The nanobody covered a patch of the 2'-5' RNA ligase from Flavobacterium made up of one face of a helix, the end of a second helix and the loop that follows it.

Target sequence: MKQIPMYSLVIFPYLEQQNLVKLFKKSLKTEIGWFGSFNSEAHITIINLESELALGLYLNRIKDFCKTITPHKVMFNSFNSFGNHTFYISPDDESQLYLNKIIITLHKFIGFEVKNANAHITIARGLDEERMKKAKQQFSSTIINFEFICNCICVRRFNEQTKQYSDIIEKINFK

Starting nanobody: EVQLVESGGGVVQPGGSLRLSCVASRIVSLSDAVAWYRQTPGNQRDWLATIYGFGVTSYADSVKGRFTVSRDNAKNTVYLQMNSLRPEDTALYYCRDDDRDYWGQGTLVTVSS

Predicted structure:
Amino acid sequence: MKQIPMYSLVIFPYLEQQNLVKLFKKSLKTEIGWFGSFNSEAHITIINLESELALGLYLNRIKDFCKTITPHKVMFNSFNSFGNHTFYISPDDESQLYLNKIIITLHKFIGFEVKNANAHITIARGLDEERMKKAKQQFSSTIINFEFICNCICVRRFNEQTKQYSDIIEKINFK
Amino acid sequence: EVQLVESGGGVVQPGGSLRLSCVASRIVSLSDAVAWYRQTPGNQRDWLATIYGFGVTSYADSVKGRFTVSRDNAKNTVYLQMNSLRPEDTALYYCRDDDRDYWGQGTLVTVSS
């Protein structure tokens, strides 16, 4: 039984930053082969909704919450990992606090609890110890400064044909 | 047919320097992800460095501090500046356009007295 959330609500960095992450993924694939998230556009996941029913129950409340969020400039400037399985780009400390607060407080506002948040931009998922070591070495000297105005959440639907969240169905502006 | 063309290889003494160049052989521009590799006989190609857009670069530990990758957009050229060369740097050097998956033919670097 496979359960892919029907909707993924995300923040996007600027298009040029998305394109650069795509190139990071292509360069990494040359060294370690294909990996999870290779075909996805760079994004920060805020919340996933499992079904049409879940979207119907929560979308208006999510919109109401977003009206209370003050837009903020954010910076993503480092590489990190979750265990040996996920290699990602991290925000700076100030941006981490801002984005994690959005994740935690949005979930709470609609009736859920998120114990810990780690807002991030995934490069590669489904790695192992050897491939993670190579990924870390490949980017160990790489300096990035992804700066963008965080001012909206985009609602994405999973597309069965592309096998990606390629259908953007709504853009929810902040305050 | 698009090909990448490396140049600047040659023979140099240990401790010397060389600058390699990479250009596309047709009218298309090099992408925002150009990498340098090297290969010795009987071995796989080793990744050395990549230059991306916006001044972003990545280096292998084996060349960090000695090699510098750079781009001249006006000349549509990517460079590899190699300093403090050692005999173990002797290899065939390739550039690769990581976005378009194009490889060059290679330029030979020999470091020997």

Residues are numbered sequentially along each chain, without an antibody numbering scheme. All structures and binding effects here were computed, and only experiments could confirm them. Each mutant carried two nanobody swaps and was compared with the reference, the best design up to that point, beginning with the starting nanobody.

The first mutant, Y52T/F54W, was predicted to diminish binding sharply. In CDR2, Y52 had lain against target L20, L23 and F24 and hydrogen-bonded to target S27, while F54 rested on target E16. No reliable pose emerged. Threonine probably covered too little of this largely nonpolar helix face, although the bulkier tryptophan may have contributed.

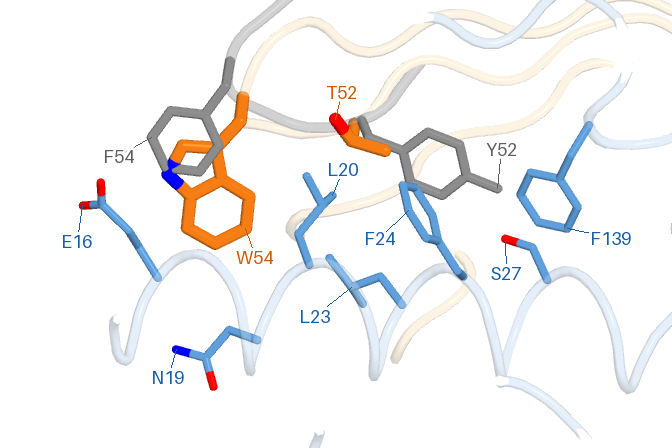
Y52T/F54W is overlaid on the reference pose near target E16, L20, L23, F24 and S27, with old side chains gray, new ones orange and target residues blue. Throughout, dashed lines are the polar contacts of just the one model drawn; the description keeps to bonds found in a majority of the models.

For V56G/Y59F, the predicted effect was strongly negative, and the binding mode became uncertain. V56 had packed against target F24, a contact that glycine has no side chain to make. The neighboring CDR2 residue Y59 had bonded to target S141 through its backbone, which phenylalanine retains, so the lost valine seemed the likelier cause.

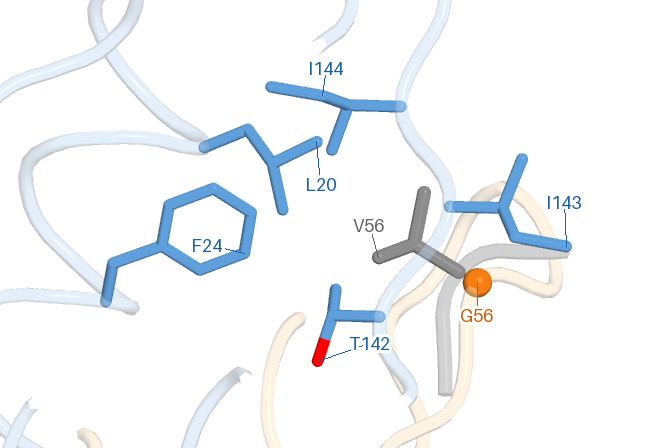
V56G is overlaid on the reference pose near target L20, F24 and I144.

S58M/R96M was also predicted to diminish binding greatly. S58 in CDR2 had hydrogen-bonded to target T142, and R96 in CDR3 to target T30. Methionine is a poor substitute for either polar group, which may explain why the nanobody could not be placed with confidence.

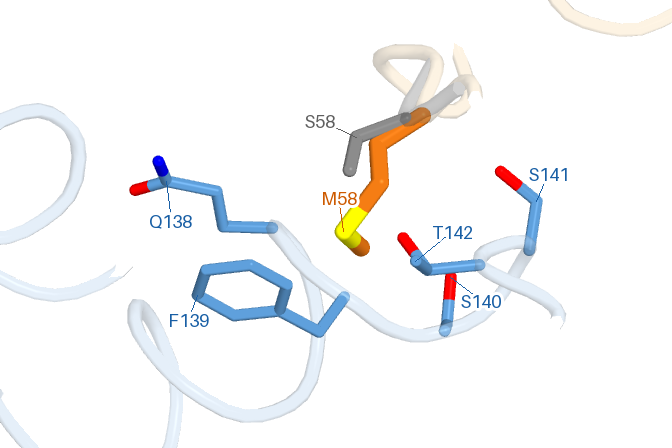
S58M is overlaid on the reference pose beside target S140, S141 and T142.

G53I/D99E had a large negative predicted effect and gave no dependable complex. G53 in CDR2 had only grazed target L20, while D99 in CDR3 lay against target L23 and formed a salt bridge with target K26. Isoleucine may have crowded the loop, or glutamate may have held the same charge too far out.

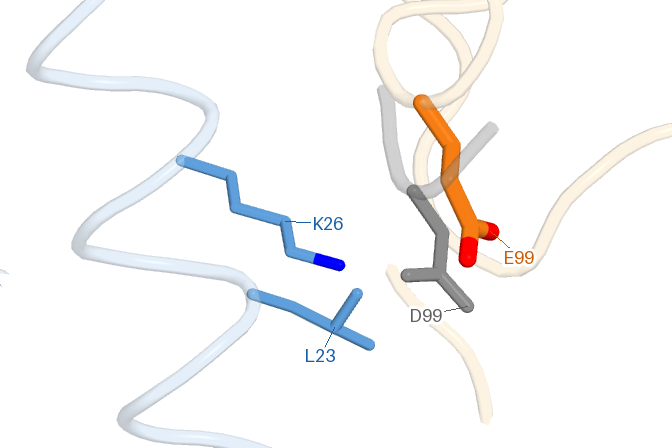
D99E is shown with target L23 and K26.

With T57S/D99T, the predicted effect was negative. The backbone hydrogen bond from CDR2 position 57 to target T142 faded to a light touch. Uncharged T99 could not keep the salt bridge and only brushed target L23 and K26. New packing between nanobody D32 and target L23 apparently did not compensate.

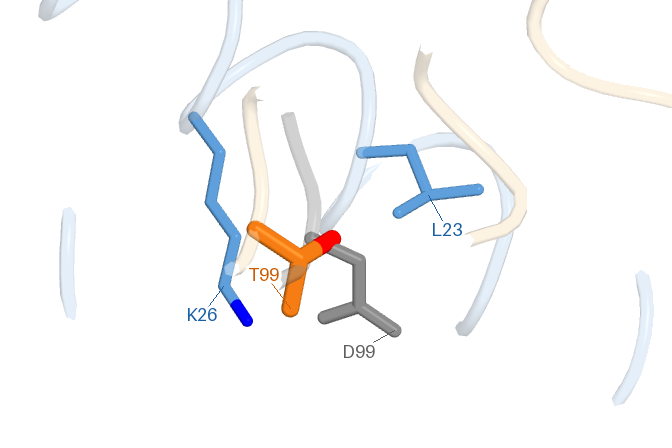
D99T is shown beside target L23 and K26.

Y52F/V56I was predicted to boost binding and became the reference. Without the hydroxyl, F52 gave up the hydrogen bond to target S27 and the contact with L20, but packed against target L23, F24, S27 and F139. The longer I56 kept target F24 and also reached I144. Elsewhere, nanobody F54 gained target L20, while S58 lost its bond to target T142. Better nonpolar packing seemed to outweigh the lost hydrogen bonds, though neither swap could be credited alone.

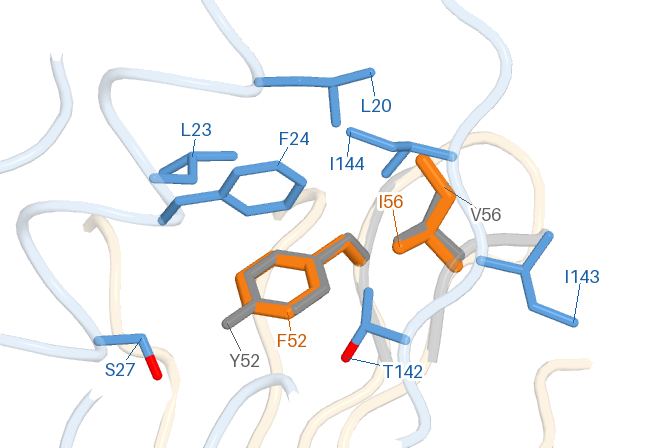
Y52F/V56I is shown among target L23, F24, S27 and I144.

R96D/D99Q was predicted to diminish binding severely and yielded no trustworthy pose. In the new reference, R96 still bonded to target T30, and D99 held target K26 by both a salt bridge and a backbone hydrogen bond. Aspartate at 96 shortened the side chain and reversed its charge, while glutamine at 99 removed the negative partner for the lysine. Either could have unseated CDR3.

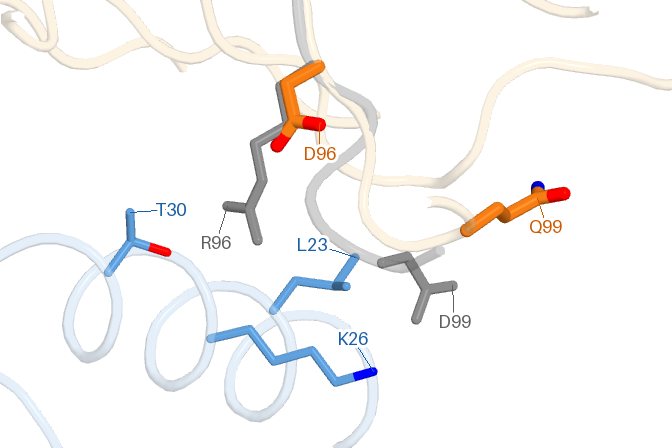
R96D/D99Q is overlaid on the reference pose near target L23, K26 and T30.

The predicted effect of G53I/D99F was strongly negative, again without a settled pose. Phenylalanine might have suited target L23, but it could not replace the charge pairing with target K26. Isoleucine once more added branched bulk beside target L20, so the two possible costs could not be separated.

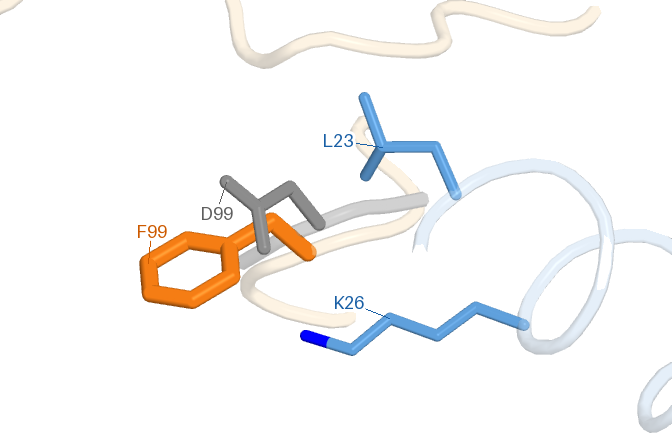
D99F is overlaid on the reference pose beside target L23 and K26.

F52Y/T57N was predicted to diminish binding by a wide margin, leaving the orientation unresolved. The swaps returned a hydroxyl to the ring lying against target F24 and F139 and replaced the threonine whose backbone bonded to target T142. Since the starting nanobody had accommodated Y52, suspicion fell more on asparagine, which may have altered the local backbone shape.

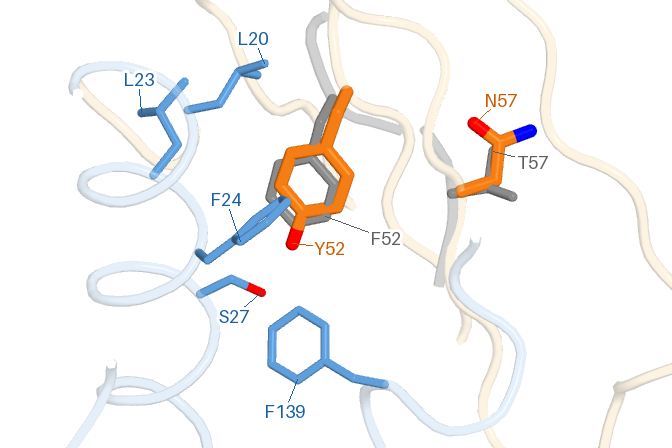
F52Y/T57N is overlaid on the reference pose near target L23, F24, S27 and F139.

A large negative effect was predicted for A33Y/G53K, and no convincing complex formed in the model. A33 in CDR1 had sat against target L23, and G53 just beside target L20. Both swaps put a large side chain where a tiny one had approached the helix, suggesting a lack of room.

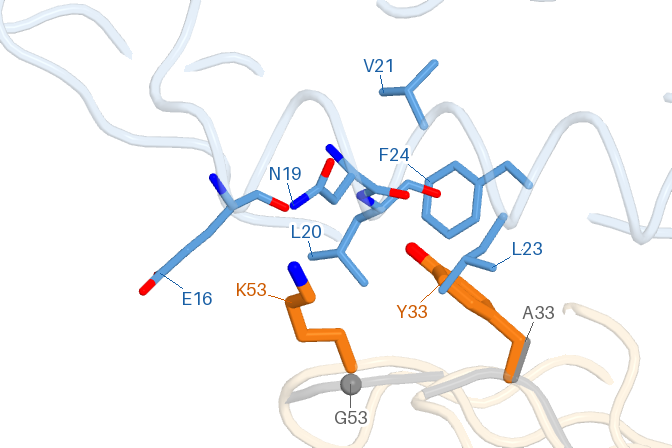
A33Y/G53K is overlaid on the reference pose near target L20, L23 and F24.

I56M/R96K, though chemically conservative, was predicted to diminish binding greatly. I56 had spanned target F24 and I144, and R96 had bonded to target T30. With no firm pose to inspect, the cause remained open. Methionine lacks isoleucine's branched shape, and lysine keeps arginine's charge but not its broad hydrogen-bonding group.

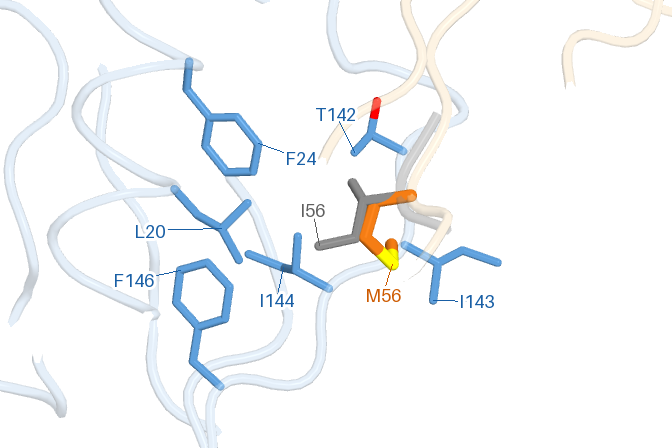
I56M is overlaid on the reference pose near target F24, I144 and F146.

G53N/D98T had a negative predicted effect. Like the glycine, N53 only skimmed target L20. In CDR3, D98 had by now been in loose contact with target K26 and S27, and T98 kept only a faint touch on K26. Nanobody I56 gained target L20, but R96 lost its hydrogen bond to target T30, a possible source of the decline.

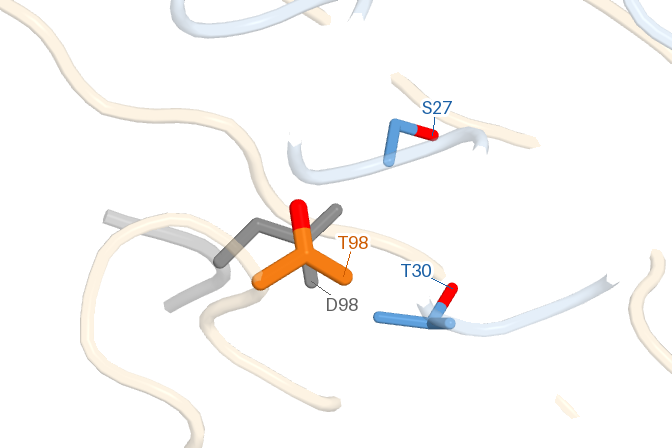
D98T is shown near target S27 and T30.

For F54M/D98V, the predicted effect was positive, and this mutant took over as the reference. M54 lay against target E16 and L20, as phenylalanine had. V98 packed against target K26 and S27, where aspartate had made little contact. Valine may have suited the hydrocarbon stem of the lysine while sparing the cost of partly burying a charge, but methionine's share of the gain was unknown.

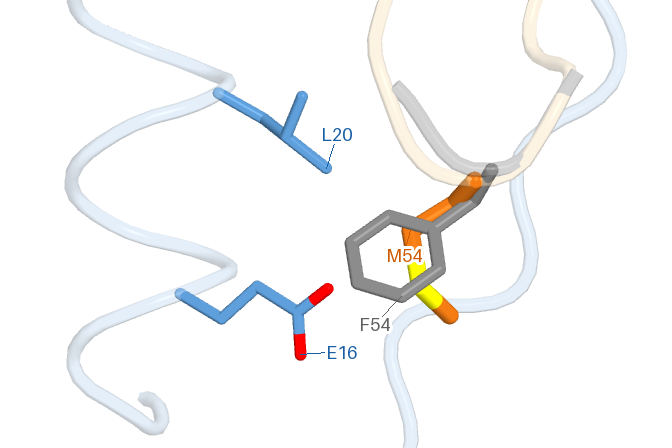
F54M is shown with target E16 and L20.

S31G/G53P left predicted binding essentially unchanged and was not kept. Position 31 in CDR1 made no steady target contact before or after. The compact P53 packed against target L20 and L23, nanobody F52 and I56 also gained target L20, and framework Y37 bonded to target E31. However, nanobody M54 lost target E16 and L20, so gains and losses appeared to cancel.

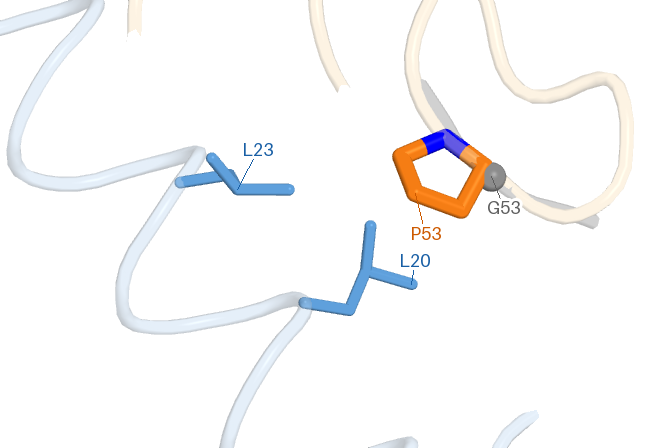
G53P is shown beside target L20 and L23.

F52Q/Y59L was predicted to diminish binding steeply, with no credible placement on the target. Y59 had been only lightly touching target Q137, Q138 and S141, whereas F52 was nestled among target L23, F24, S27 and F139. Exchanging that ring for a polar amide was the more plausible cause.

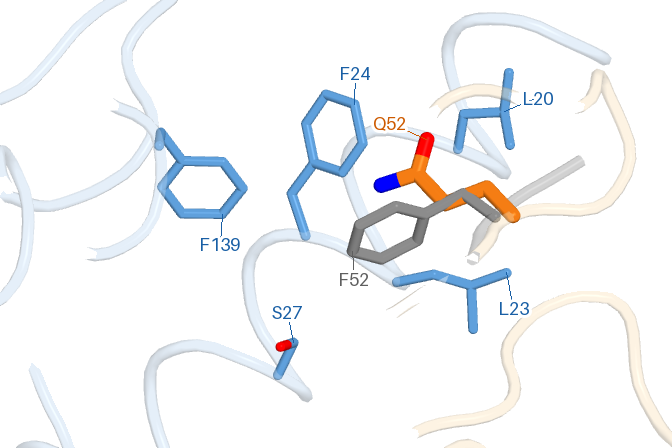
F52Q is overlaid on the reference pose near target L23, F24, S27 and F139.

Y59R/D99E produced a strongly negative predicted effect. R59 stayed as peripheral as the tyrosine. E99 still lay against target L23 but lost both the salt bridge and the backbone bond to target K26, suggesting that length mattered as well as charge. In the nanobody framework, K64 let go of target S140 and S141, while D61 bonded to target S140 and Y37 to target E31.

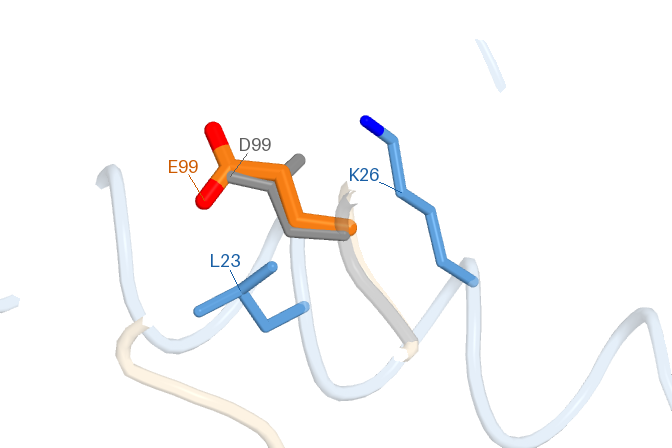
D99E is shown next to target L23 and K26.

I56Y/Y59S was predicted to diminish binding substantially. Y56 left target F24, packed against target L20, I143, I144 and F146, and bonded to the backbone of target N145. S59 bonded to target S141, Y37 to target T30 and E31, and nanobody F52 gained target L20. Meanwhile, M54 lost target L20 and R96 lost target T30. The larger ring may have shifted the fit, but the many new contacts did not readily explain so large a drop.

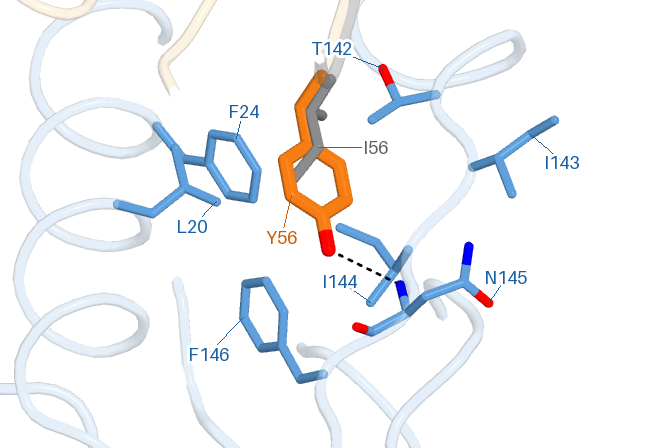
I56Y is shown among target L20, F24, I143, I144, N145 and F146.

The predicted effect of F52D/T57A was heavily negative, and the pose could not be determined. Aspartate brought a short, charged side chain to the site where F52 had met target L23, F24 and F139, probably a costly mismatch. Alanine might also have loosened the backbone bond from position 57 to target T142.

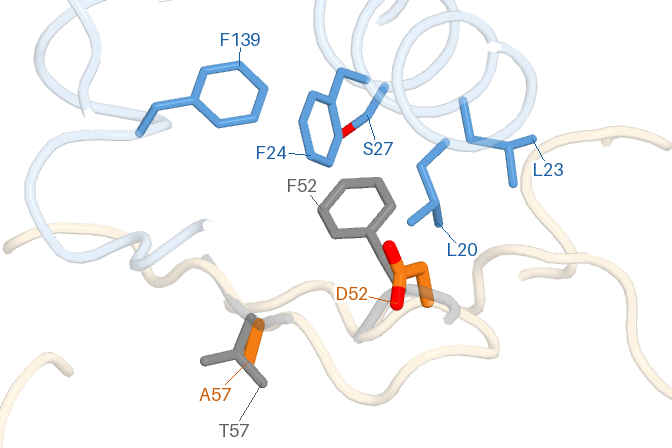
F52D/T57A is overlaid on the reference pose near target L23, F24 and F139.

The best design overall carried Y52F/F54M/V56I/D98V. Its modelled interface was confident, and it was predicted to bind far better than the starting nanobody.

Final nanobody: EVQLVESGGGVVQPGGSLRLSCVASRIVSLSDAVAWYRQTPGNQRDWLATIFGMGITSYADSVKGRFTVSRDNAKNTVYLQMNSLRPEDTALYYCRDVDRDYWGQGTLVTVSS

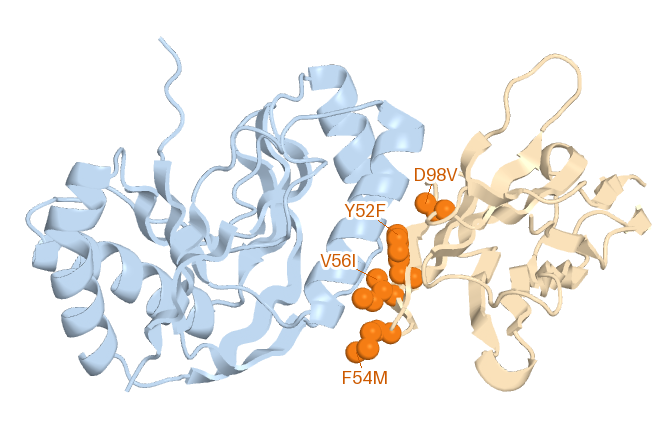
The final complex is shown with the target pale blue, the nanobody pale orange and the changed side chains as orange spheres.

For this target, the predictions favored a closely fitted nonpolar CDR2: phenylalanine at 52 against target L23, F24 and F139, isoleucine at 56 across target F24 and I144, and methionine at 54 over target E16 and L20. In CDR3, they favored valine at 98 against target K26 and S27, flanked by aspartate at 99 for target K26 and arginine at 96 for target T30. Nanobody A33 on target L23, W47 on target E31 and Q138, the T57 backbone at target T142, and K64 at target S140 and S141 completed the interface.

Because the swaps came in pairs, single-position preferences remained inferences. The predictions argued against small or polar replacements for the ring at 52, glycine, methionine or tyrosine at 56, and long or branched side chains at 53, where glycine or proline fitted. They also disfavored bulk at 33 and replacing T57, Y59, R96 or D99, even with close chemical relatives.